# A minibinder series against 3 beta-hydroxysteroid dehydrogenase type 7

The starting design was a 70-residue helical minibinder that lay against a tetrapod 3 beta-hydroxysteroid dehydrogenase type 7, touching it through its second and third helices and a short C-terminal tail. All structures and binding effects described here were inferred by computation, not observed in experiments.

Target sequence: MSENLVYLVTGGCGYIGEYIVKLLTTQKYVKEVRVFDINESEEINQCNTASVPVKLIKGDITNYDQLLKAMEGVHVVIHTAALLDILDTMPFKKMKDINVGGTENVINACIANDVPYIVYTSSIAAVGPNTNSEPMIRATEETVYTGEIELSYGKTKALAERLIRQANGKKTRHGKQLVTCAIRPSTIYGEKTKNVLDSYLSAKAKHVINYIEPANIDSQYTYVGNVAWMHVQAAWHLRLKPELLGAEVYYAYDNTPMRQRYKLLYELFTEINPCIQMGSHIPYWKMWLIINIYNIIQFIVRPFWNLKPFMTLPILNIIVTSFSYETDKAFRHFGYQPLFDWAESKKRTCEWLKSMVHDVPKEHGKHKET

Starting binder sequence: GRREELLAMLADPDIVEPTKGIVFFQLFLMKYADDKGDDELQEIVDPIVDFLLDLAMDSQDVAPQYYPFQ

Here is the predicted structure of the unmutated complex.
């Protein structure tokens, strides 16, 4: 390749970010990958290849001077760093300072360092759900969805996405033109998905998967490797087709079957452990009751135990409502195709789950149920 | 009995914190009724503890899938 590009990945120690870094090190046009993250990761330390060095820069996106220094000599920024808090355990102002203020800092640092290309990790949360829990059915990037965004996290992602789109076309310090786009992942699964692991351990112990979702909804999941691949492909083509990709947004997609979450989990888990069976449906009214009773208990026991939030009513409403996307915009604009098909995505996820558990159940004085 | 089962759930590392919160409240109610020594109070508390156990079991049945939600 004639290109020798330096990439900066903010949040490169995170879930999507680590996969983006790994994929970038396999691209012939990549000279160097810089990881800008408040955290460290052993996986990032092991991503280094003989031909593509990976440099970890510990830093905070809310610190403009750290970003400015990290971007010296960078050609492309993939901005994945964000605070994810769907249970509102943090004040909204803190989440906004990080997700919106940090994104503004990334944009301004790119302008100051003449870094013309930004791919932003947005989210389907930047679009919905609204406060009326209205569904999205096979939506595209052009589908109109209105109303106030329900989740505080989603409000911050929407604001940051707007900043990224509005930054497209701005002049950098020495006259380059900023070209930006955003990727909107759905719910992501794959290696290192903690709630999938925890769900598997529970299902293995009980030999059943219980579920909340009604039968008539569709939910979209995208394998983390394909989400990462879309970022890598968007970043490459943003340079080649700036007029087509500039200021655009793209839902992430792959070949993962669209159905209820529990059916995805059932297929993954029975691949590893055929003894696991489909269990009971817990109806909405019972979950509603559990949530409200838990909130009362949480209030009563607060002097003795500051209990963490359980599932909230907004989250319950998301779980029981269809949010599905059917689009080929990324293919039409930059030829995106999933790097991993469903069979490979399933295989990788299952191999990871199997590696995290031993075949012999762990005994903690708990049930012996068969 | 019931008390020993609930205490075991509190100690179980596989039980998520929200479910343990319900279990803790069940134990609190049982102790309150025992401390009062009131047979009529016990008759009120016993069904409530039984109902809360059903909710705790249902909560734990789905909680690993959804807590923490990420």

Binder Ile22, Phe24, Phe25, Phe51 and Leu55 covered a hydrophobic target helix, from Leu289 to Val301. Nearby, binder Asp54 and Asp58 formed salt bridges with target Lys286. At the end of helix 3, binder Tyr66 sat among target Ile212, Arg261, Met311 and Ile319.

All mutations were in the binder, and any residue numbered above 70 belongs to the target. Each mutant was built on and compared with the working design, meaning the best one up to that point.

## The tail and helix 2

The first mutant combined p.Pro13Glu, p.Gln60Glu and p.Tyr67Ser, and it scored far below the starting design. Tyr67 had rested against target Phe310, while Pro13 and Gln60 had only grazed the target. The mutant could not be placed reliably, so there were no new contacts to show which mutation was responsible.

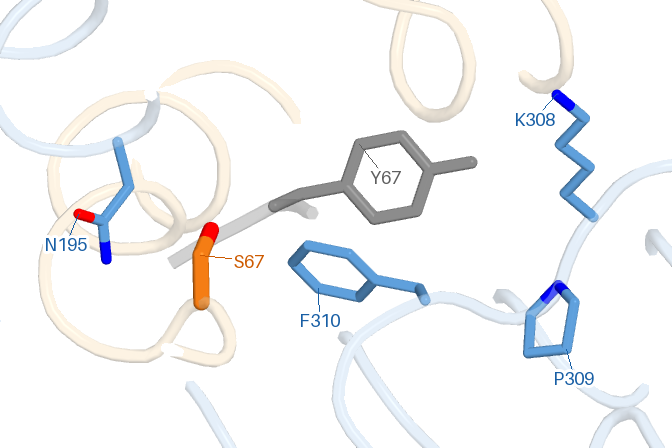
The p.Tyr67Ser mutation is overlaid on the earlier pose near target Asn195, Lys308, Pro309 and Phe310, with the old side chain gray, the new one orange and target residues blue. The close-ups each come from a single predicted structure, whose polar contacts are dashed; the text follows the consensus of the predictions, so the two can differ.

Pairing p.Ile22Phe with p.Tyr67Ser was computed to be strongly favorable. Ile22 had reached only target Ile297, whereas Phe22 spread across Ile290, Ile293, Tyr294 and Ile297. Ser67 gave up the contact with target Phe310 but met Asn195 and hydrogen-bonded to it through the binder backbone. A broad ring plausibly suited the hydrophobic helix better, although neither mutation was tested alone. Both were carried into the working design.

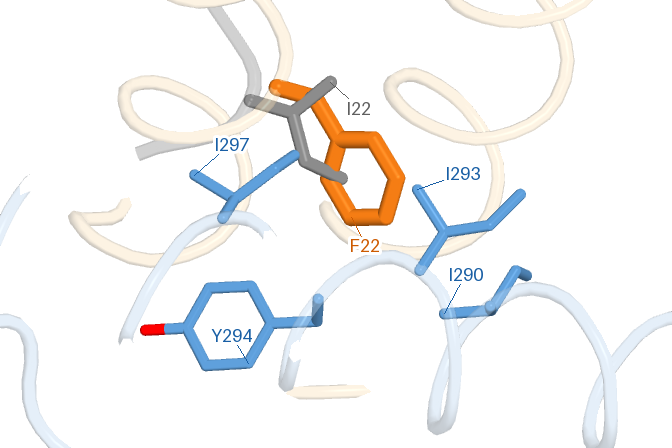
The p.Ile22Phe mutation is shown with target Ile290, Ile293, Tyr294 and Ile297.

With p.Phe69Val and p.Gln70Asn, the next mutant scored about level with the working design and was not kept. Phe69 had contacted a cluster that included target Leu84, Ile86 and Tyr153, and Gln70 had lain against Ile188 and Thr193, among others. Their smaller replacements only skimmed the surface. Losing so much contact at no clear cost suggested that this tail packing contributed little.

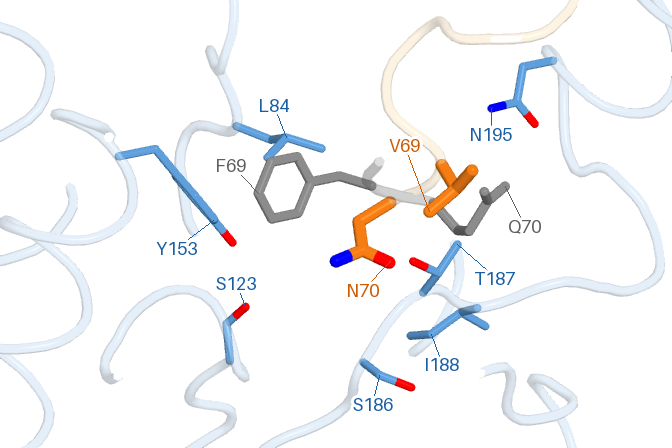
The p.Phe69Val and p.Gln70Asn mutations appear with target residues including Leu84, Tyr153, Ile188 and Asn195.

## Along the target's hydrophobic helix

The combination of p.Phe22Tyr, p.Leu55Phe and p.Phe69Asp was computed to be unfavorable. Tyr22 retained most of the ring's packing and hydrogen-bonded to the backbone of target Ile290. Phe55 added target Leu289 and Ile293 to the leucine's contacts, and Asp69 left the hydrophobic cluster for Lys194. Meanwhile, binder Phe51 lost target Leu289, and binder Phe24 lost Phe304. The larger residue at 55 may have displaced its neighbor Phe51, a reminder that one side chain can gain contacts while the interface as a whole suffers.

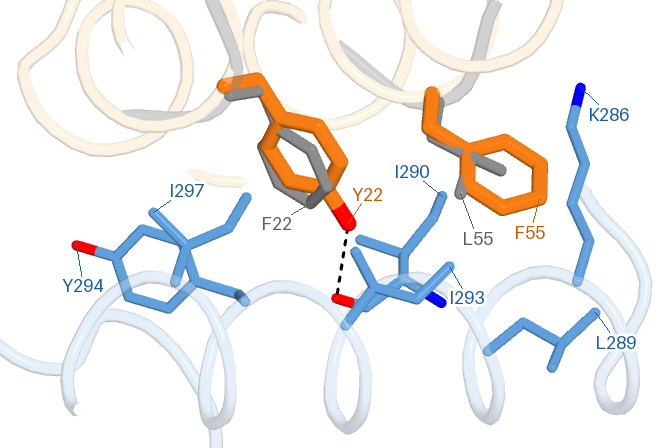
The p.Phe22Tyr and p.Leu55Phe mutations are drawn beside target Lys286, Leu289, Ile290, Ile293, Tyr294 and Ile297.

A mutant carrying p.Gly21Met and p.Leu55Tyr scored far below the working design. Gly21 had sat just within reach of target Ile297, Trp305 and Leu307, and Leu55 had leaned on Lys286 and Ile290. No dependable pose emerged. Crowding was a reasonable guess, since both mutations added bulk where the proteins were already close.

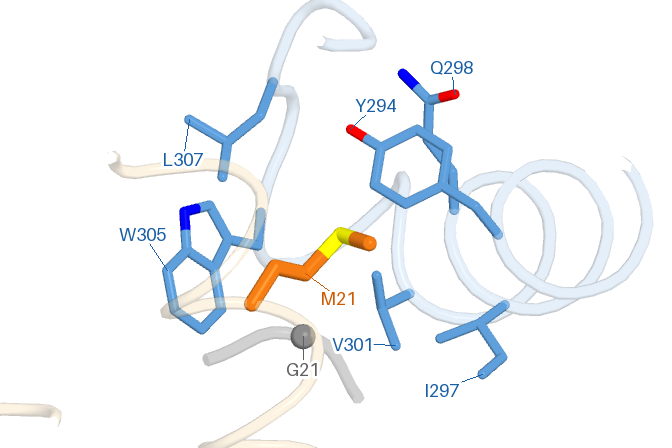
The p.Gly21Met mutation is shown among target Tyr294, Ile297, Gln298, Val301, Trp305 and Leu307.

Introducing p.Phe22Tyr with p.Phe51Asp was computed to be strongly unfavorable. Tyr22 again bonded to the backbone of target Ile290, and binder Phe24 again lost Phe304. Phe51 had covered target Leu289, but Asp51 found no lasting partner. The aspartate was the likelier culprit, because a short, charged side chain is a poor match for a leucine surface.

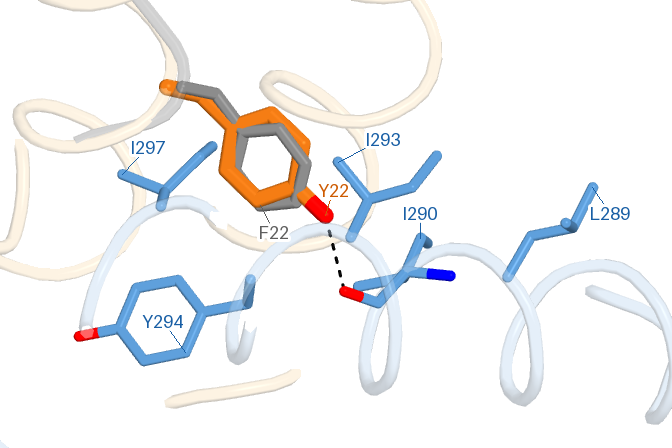
The p.Phe22Tyr mutation appears with target Leu289, Ile290, Ile293, Tyr294 and Ile297.

## The end of helix 3 and the tail

Together, p.Ser59Glu and p.Gln60Leu scored far below the working design. Both original residues had made only glancing contact. Glu59 now formed a salt bridge with target Lys286, and Leu60 nestled against Ile212, Ile282 and Met287. These pairings looked attractive, but they belonged to a different binding pose, so they probably came at the expense of the earlier fit.

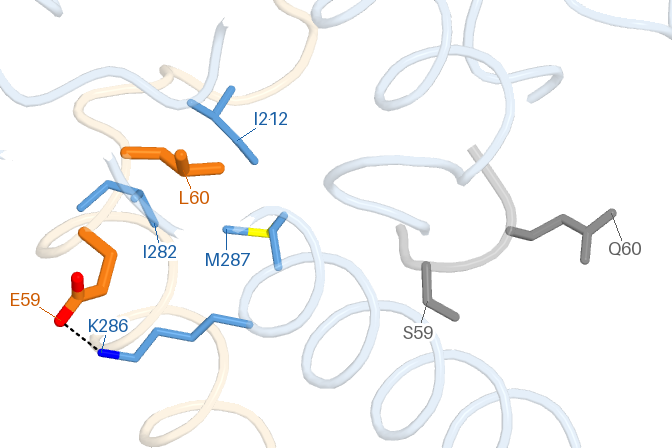
The p.Ser59Glu and p.Gln60Leu mutations are shown with target Ile212, Ile282, Lys286 and Met287, with the old binder superimposed on the new pose.

The p.Leu55Arg and p.Tyr66Val pair was computed to be highly unfavorable. Tyr66 had hydrogen-bonded to target Glu213 and the Ile212 backbone while lying against Arg261, Met311 and Ile319. Valine has neither that reach nor a hydroxyl, and arginine at 55 would have put a positive charge beside target Lys286. Either could have hurt, but the mutant gave no trustworthy pose in which to check.

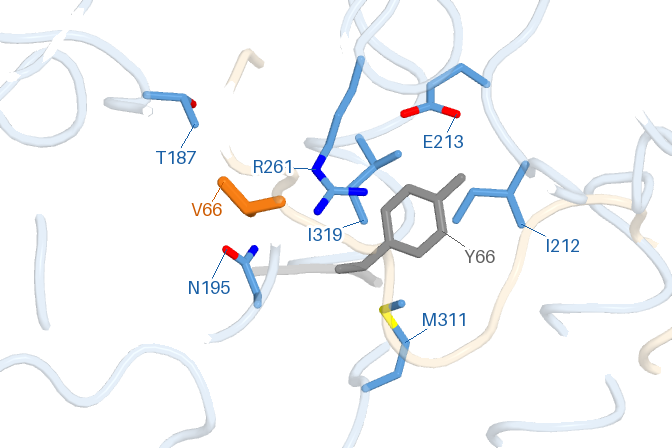
The p.Tyr66Val mutation is overlaid on the earlier pose among target residues including Ile212, Glu213, Arg261, Met311 and Ile319.

The mutant with p.Ser59Val and p.Phe69Asp scored above the working design. Ser59 had merely brushed target Ile290 and Phe310, and Val59 settled against both, as might be expected of a small hydrophobic group filling a nonpolar gap. Asp69 exchanged the phenylalanine's contacts for one with target Lys194, a compatible neighbor for an acid. Their separate contributions were unresolved, and both joined the working design.

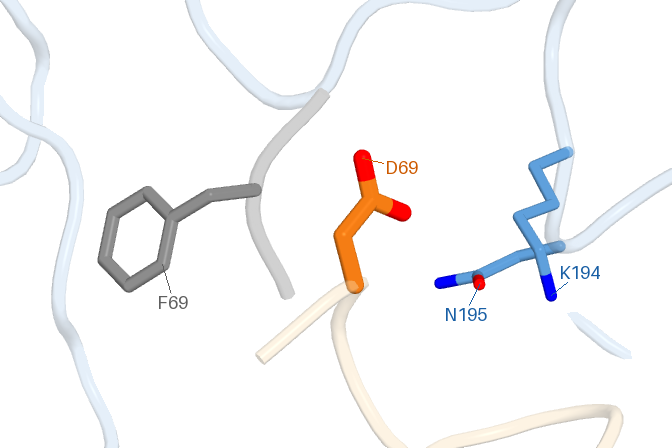
The p.Phe69Asp mutation is drawn near target Lys194 and Asn195, with the old binder superimposed on the new pose.

Adding p.Ser67Ile and p.Gln70Val was computed to be unfavorable. In the working design, Ser67 hydrogen-bonded to target Asn195 and to the backbone of Phe310. Ile67 made neither bond and hardly met either residue. Val70 lost the glutamine's light contact with target Leu84 and Leu87, and binder Gln65 no longer rested on Ser199. These tail positions seemed better served by polar side chains.

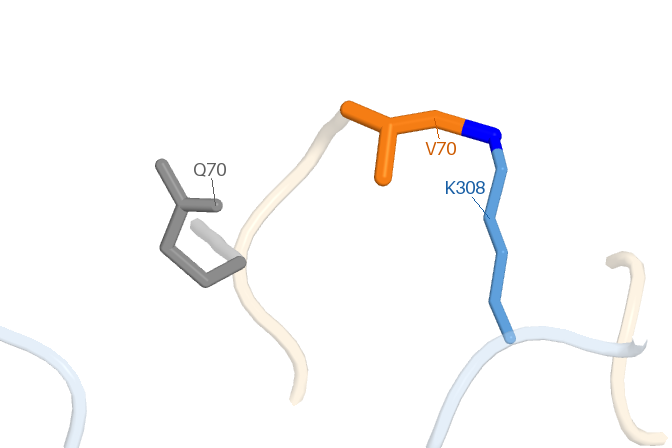
The p.Gln70Val mutation is shown with target Lys308, with the old binder placed on the new pose.

## Across the helical face and its margins

The double mutant p.Pro18Gly and p.Phe51Leu scored below the working design. Pro18 had pressed against target Tyr294 and Phe310, which Gly18 scarcely reached, and Leu51 did not maintain the contact with Leu289. Binder Leu52, Val59 and Gln65 also lost contacts. Trimming both side chains apparently loosened the interface beyond the mutated sites.

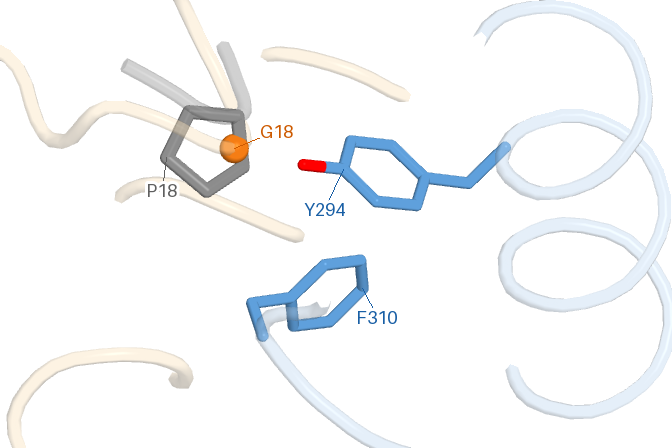
The p.Pro18Gly mutation appears beside target Tyr294 and Phe310.

Combining p.Asp14Asn, p.Leu55Phe and p.Tyr66Arg was computed to be strongly unfavorable. Position 14 had no stable target contact before or after. Phe55 again reached target Leu289 while binder Phe51 lost it. Arg66 kept none of the tyrosine's interactions and made only a backbone hydrogen bond to target Asn195. Vacating the tyrosine's site was probably a major cost, and target Arg261 may have made that site unwelcoming to another positive charge.

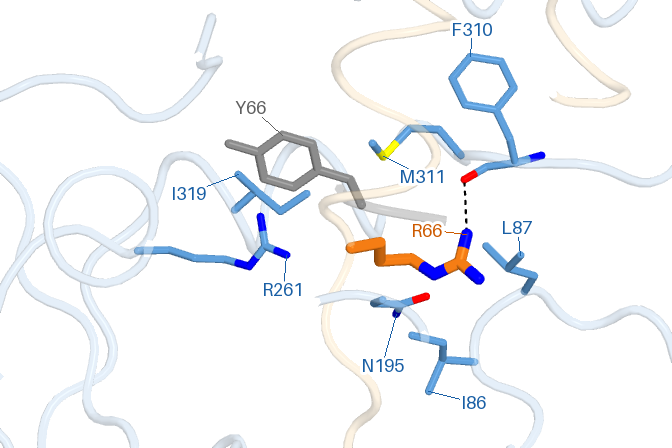
The p.Tyr66Arg mutation is shown with target residues including Asn195, Arg261, Phe310, Met311 and Ile319.

A mutant bearing p.Phe22Tyr, p.Gln42Arg and p.Pro68Val was computed to be roughly neutral, leaving the working design unchanged. Tyr22 made its hydrogen bond to the target Ile290 backbone, and position 42 remained out of steady contact. Val68 lost the proline's packing against target Ile86 and Leu87, while binder Asp61 and Gln65 each shed some packing. Gains and losses may have canceled, or all may have been small.

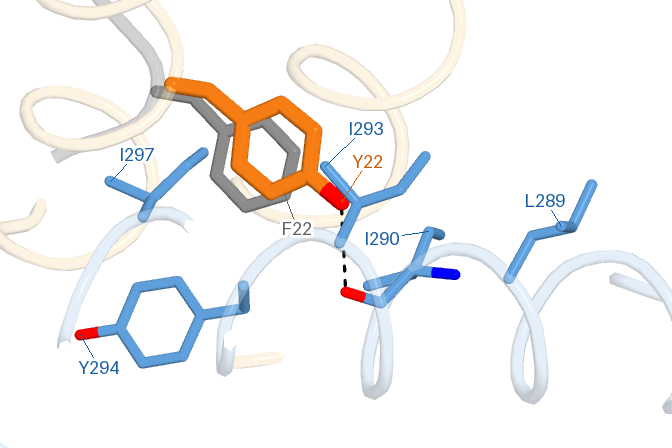
The p.Phe22Tyr mutation is drawn against target Leu289, Ile290, Ile293, Tyr294 and Ile297.

The combination of p.Leu7Glu, p.Phe22Tyr and p.Gln26Met scored above the working design and replaced it. Tyr22 bonded to the backbone of target Ile290 and lay across Ile293, Tyr294 and Ile297. Positions 7 and 26 had no persistent target contact in either form. Since the same tyrosine interactions had appeared in neutral and unfavorable mutants, the contacts alone did not explain the gain.

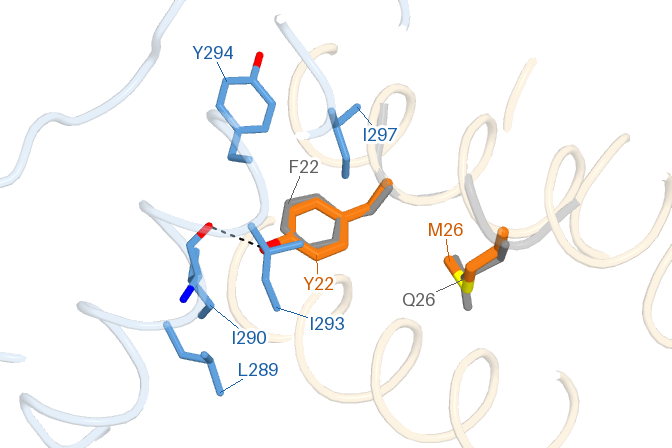
The p.Phe22Tyr and p.Gln26Met mutations are shown with target Leu289, Ile290, Ile293, Tyr294 and Ile297.

## The whole interface

That last mutant was the best of the series. It scored far above the starting design and had a confidently predicted interface. Relative to the start, it carried p.Leu7Glu, p.Ile22Tyr, p.Gln26Met, p.Ser59Val, p.Tyr67Ser and p.Phe69Asp.

Final binder sequence: GRREELEAMLADPDIVEPTKGYVFFMLFLMKYADDKGDDELQEIVDPIVDFLLDLAMDVQDVAPQYSPDQ

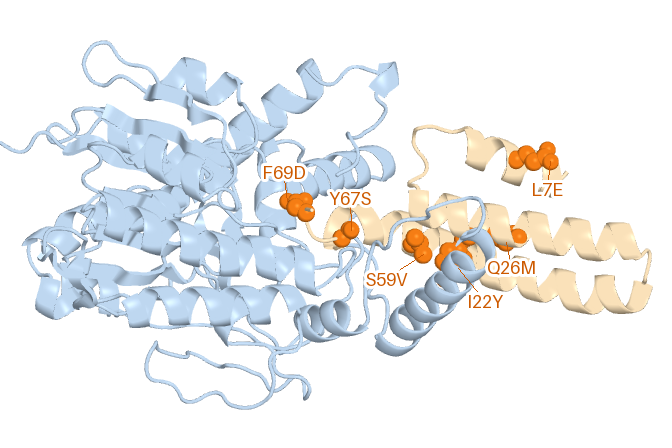
The final complex is shown with the target pale blue, the binder pale orange and the side chains that differ from the start as orange spheres.

The predictions favored a closely fitted hydrophobic face against the target's Leu289 to Val301 helix and nearby Phe310. On the binder, that meant an aromatic ring at 22, a small nonpolar residue at 59, and retention of Pro18, Gly21, Phe51 and Leu55. They also favored Tyr66 for its combined packing and hydrogen bonds at target Ile212 and Glu213, followed by a mostly polar tail near Lys194 and Asn195. The salt bridges from binder Asp54 and Asp58 to target Lys286, and from binder Asp61 to target Lys206, were present in both the starting and final designs but were never tested by mutation.

The predictions argued against extra bulk at binder positions 21 and 55, smaller residues at 18 and 51, replacement of Tyr66, glutamate at 59 paired with leucine at 60, and branched hydrophobic residues at 67 and 70 together. Every mutant carried several mutations, so these preferences were better supported for the combinations than for any single position.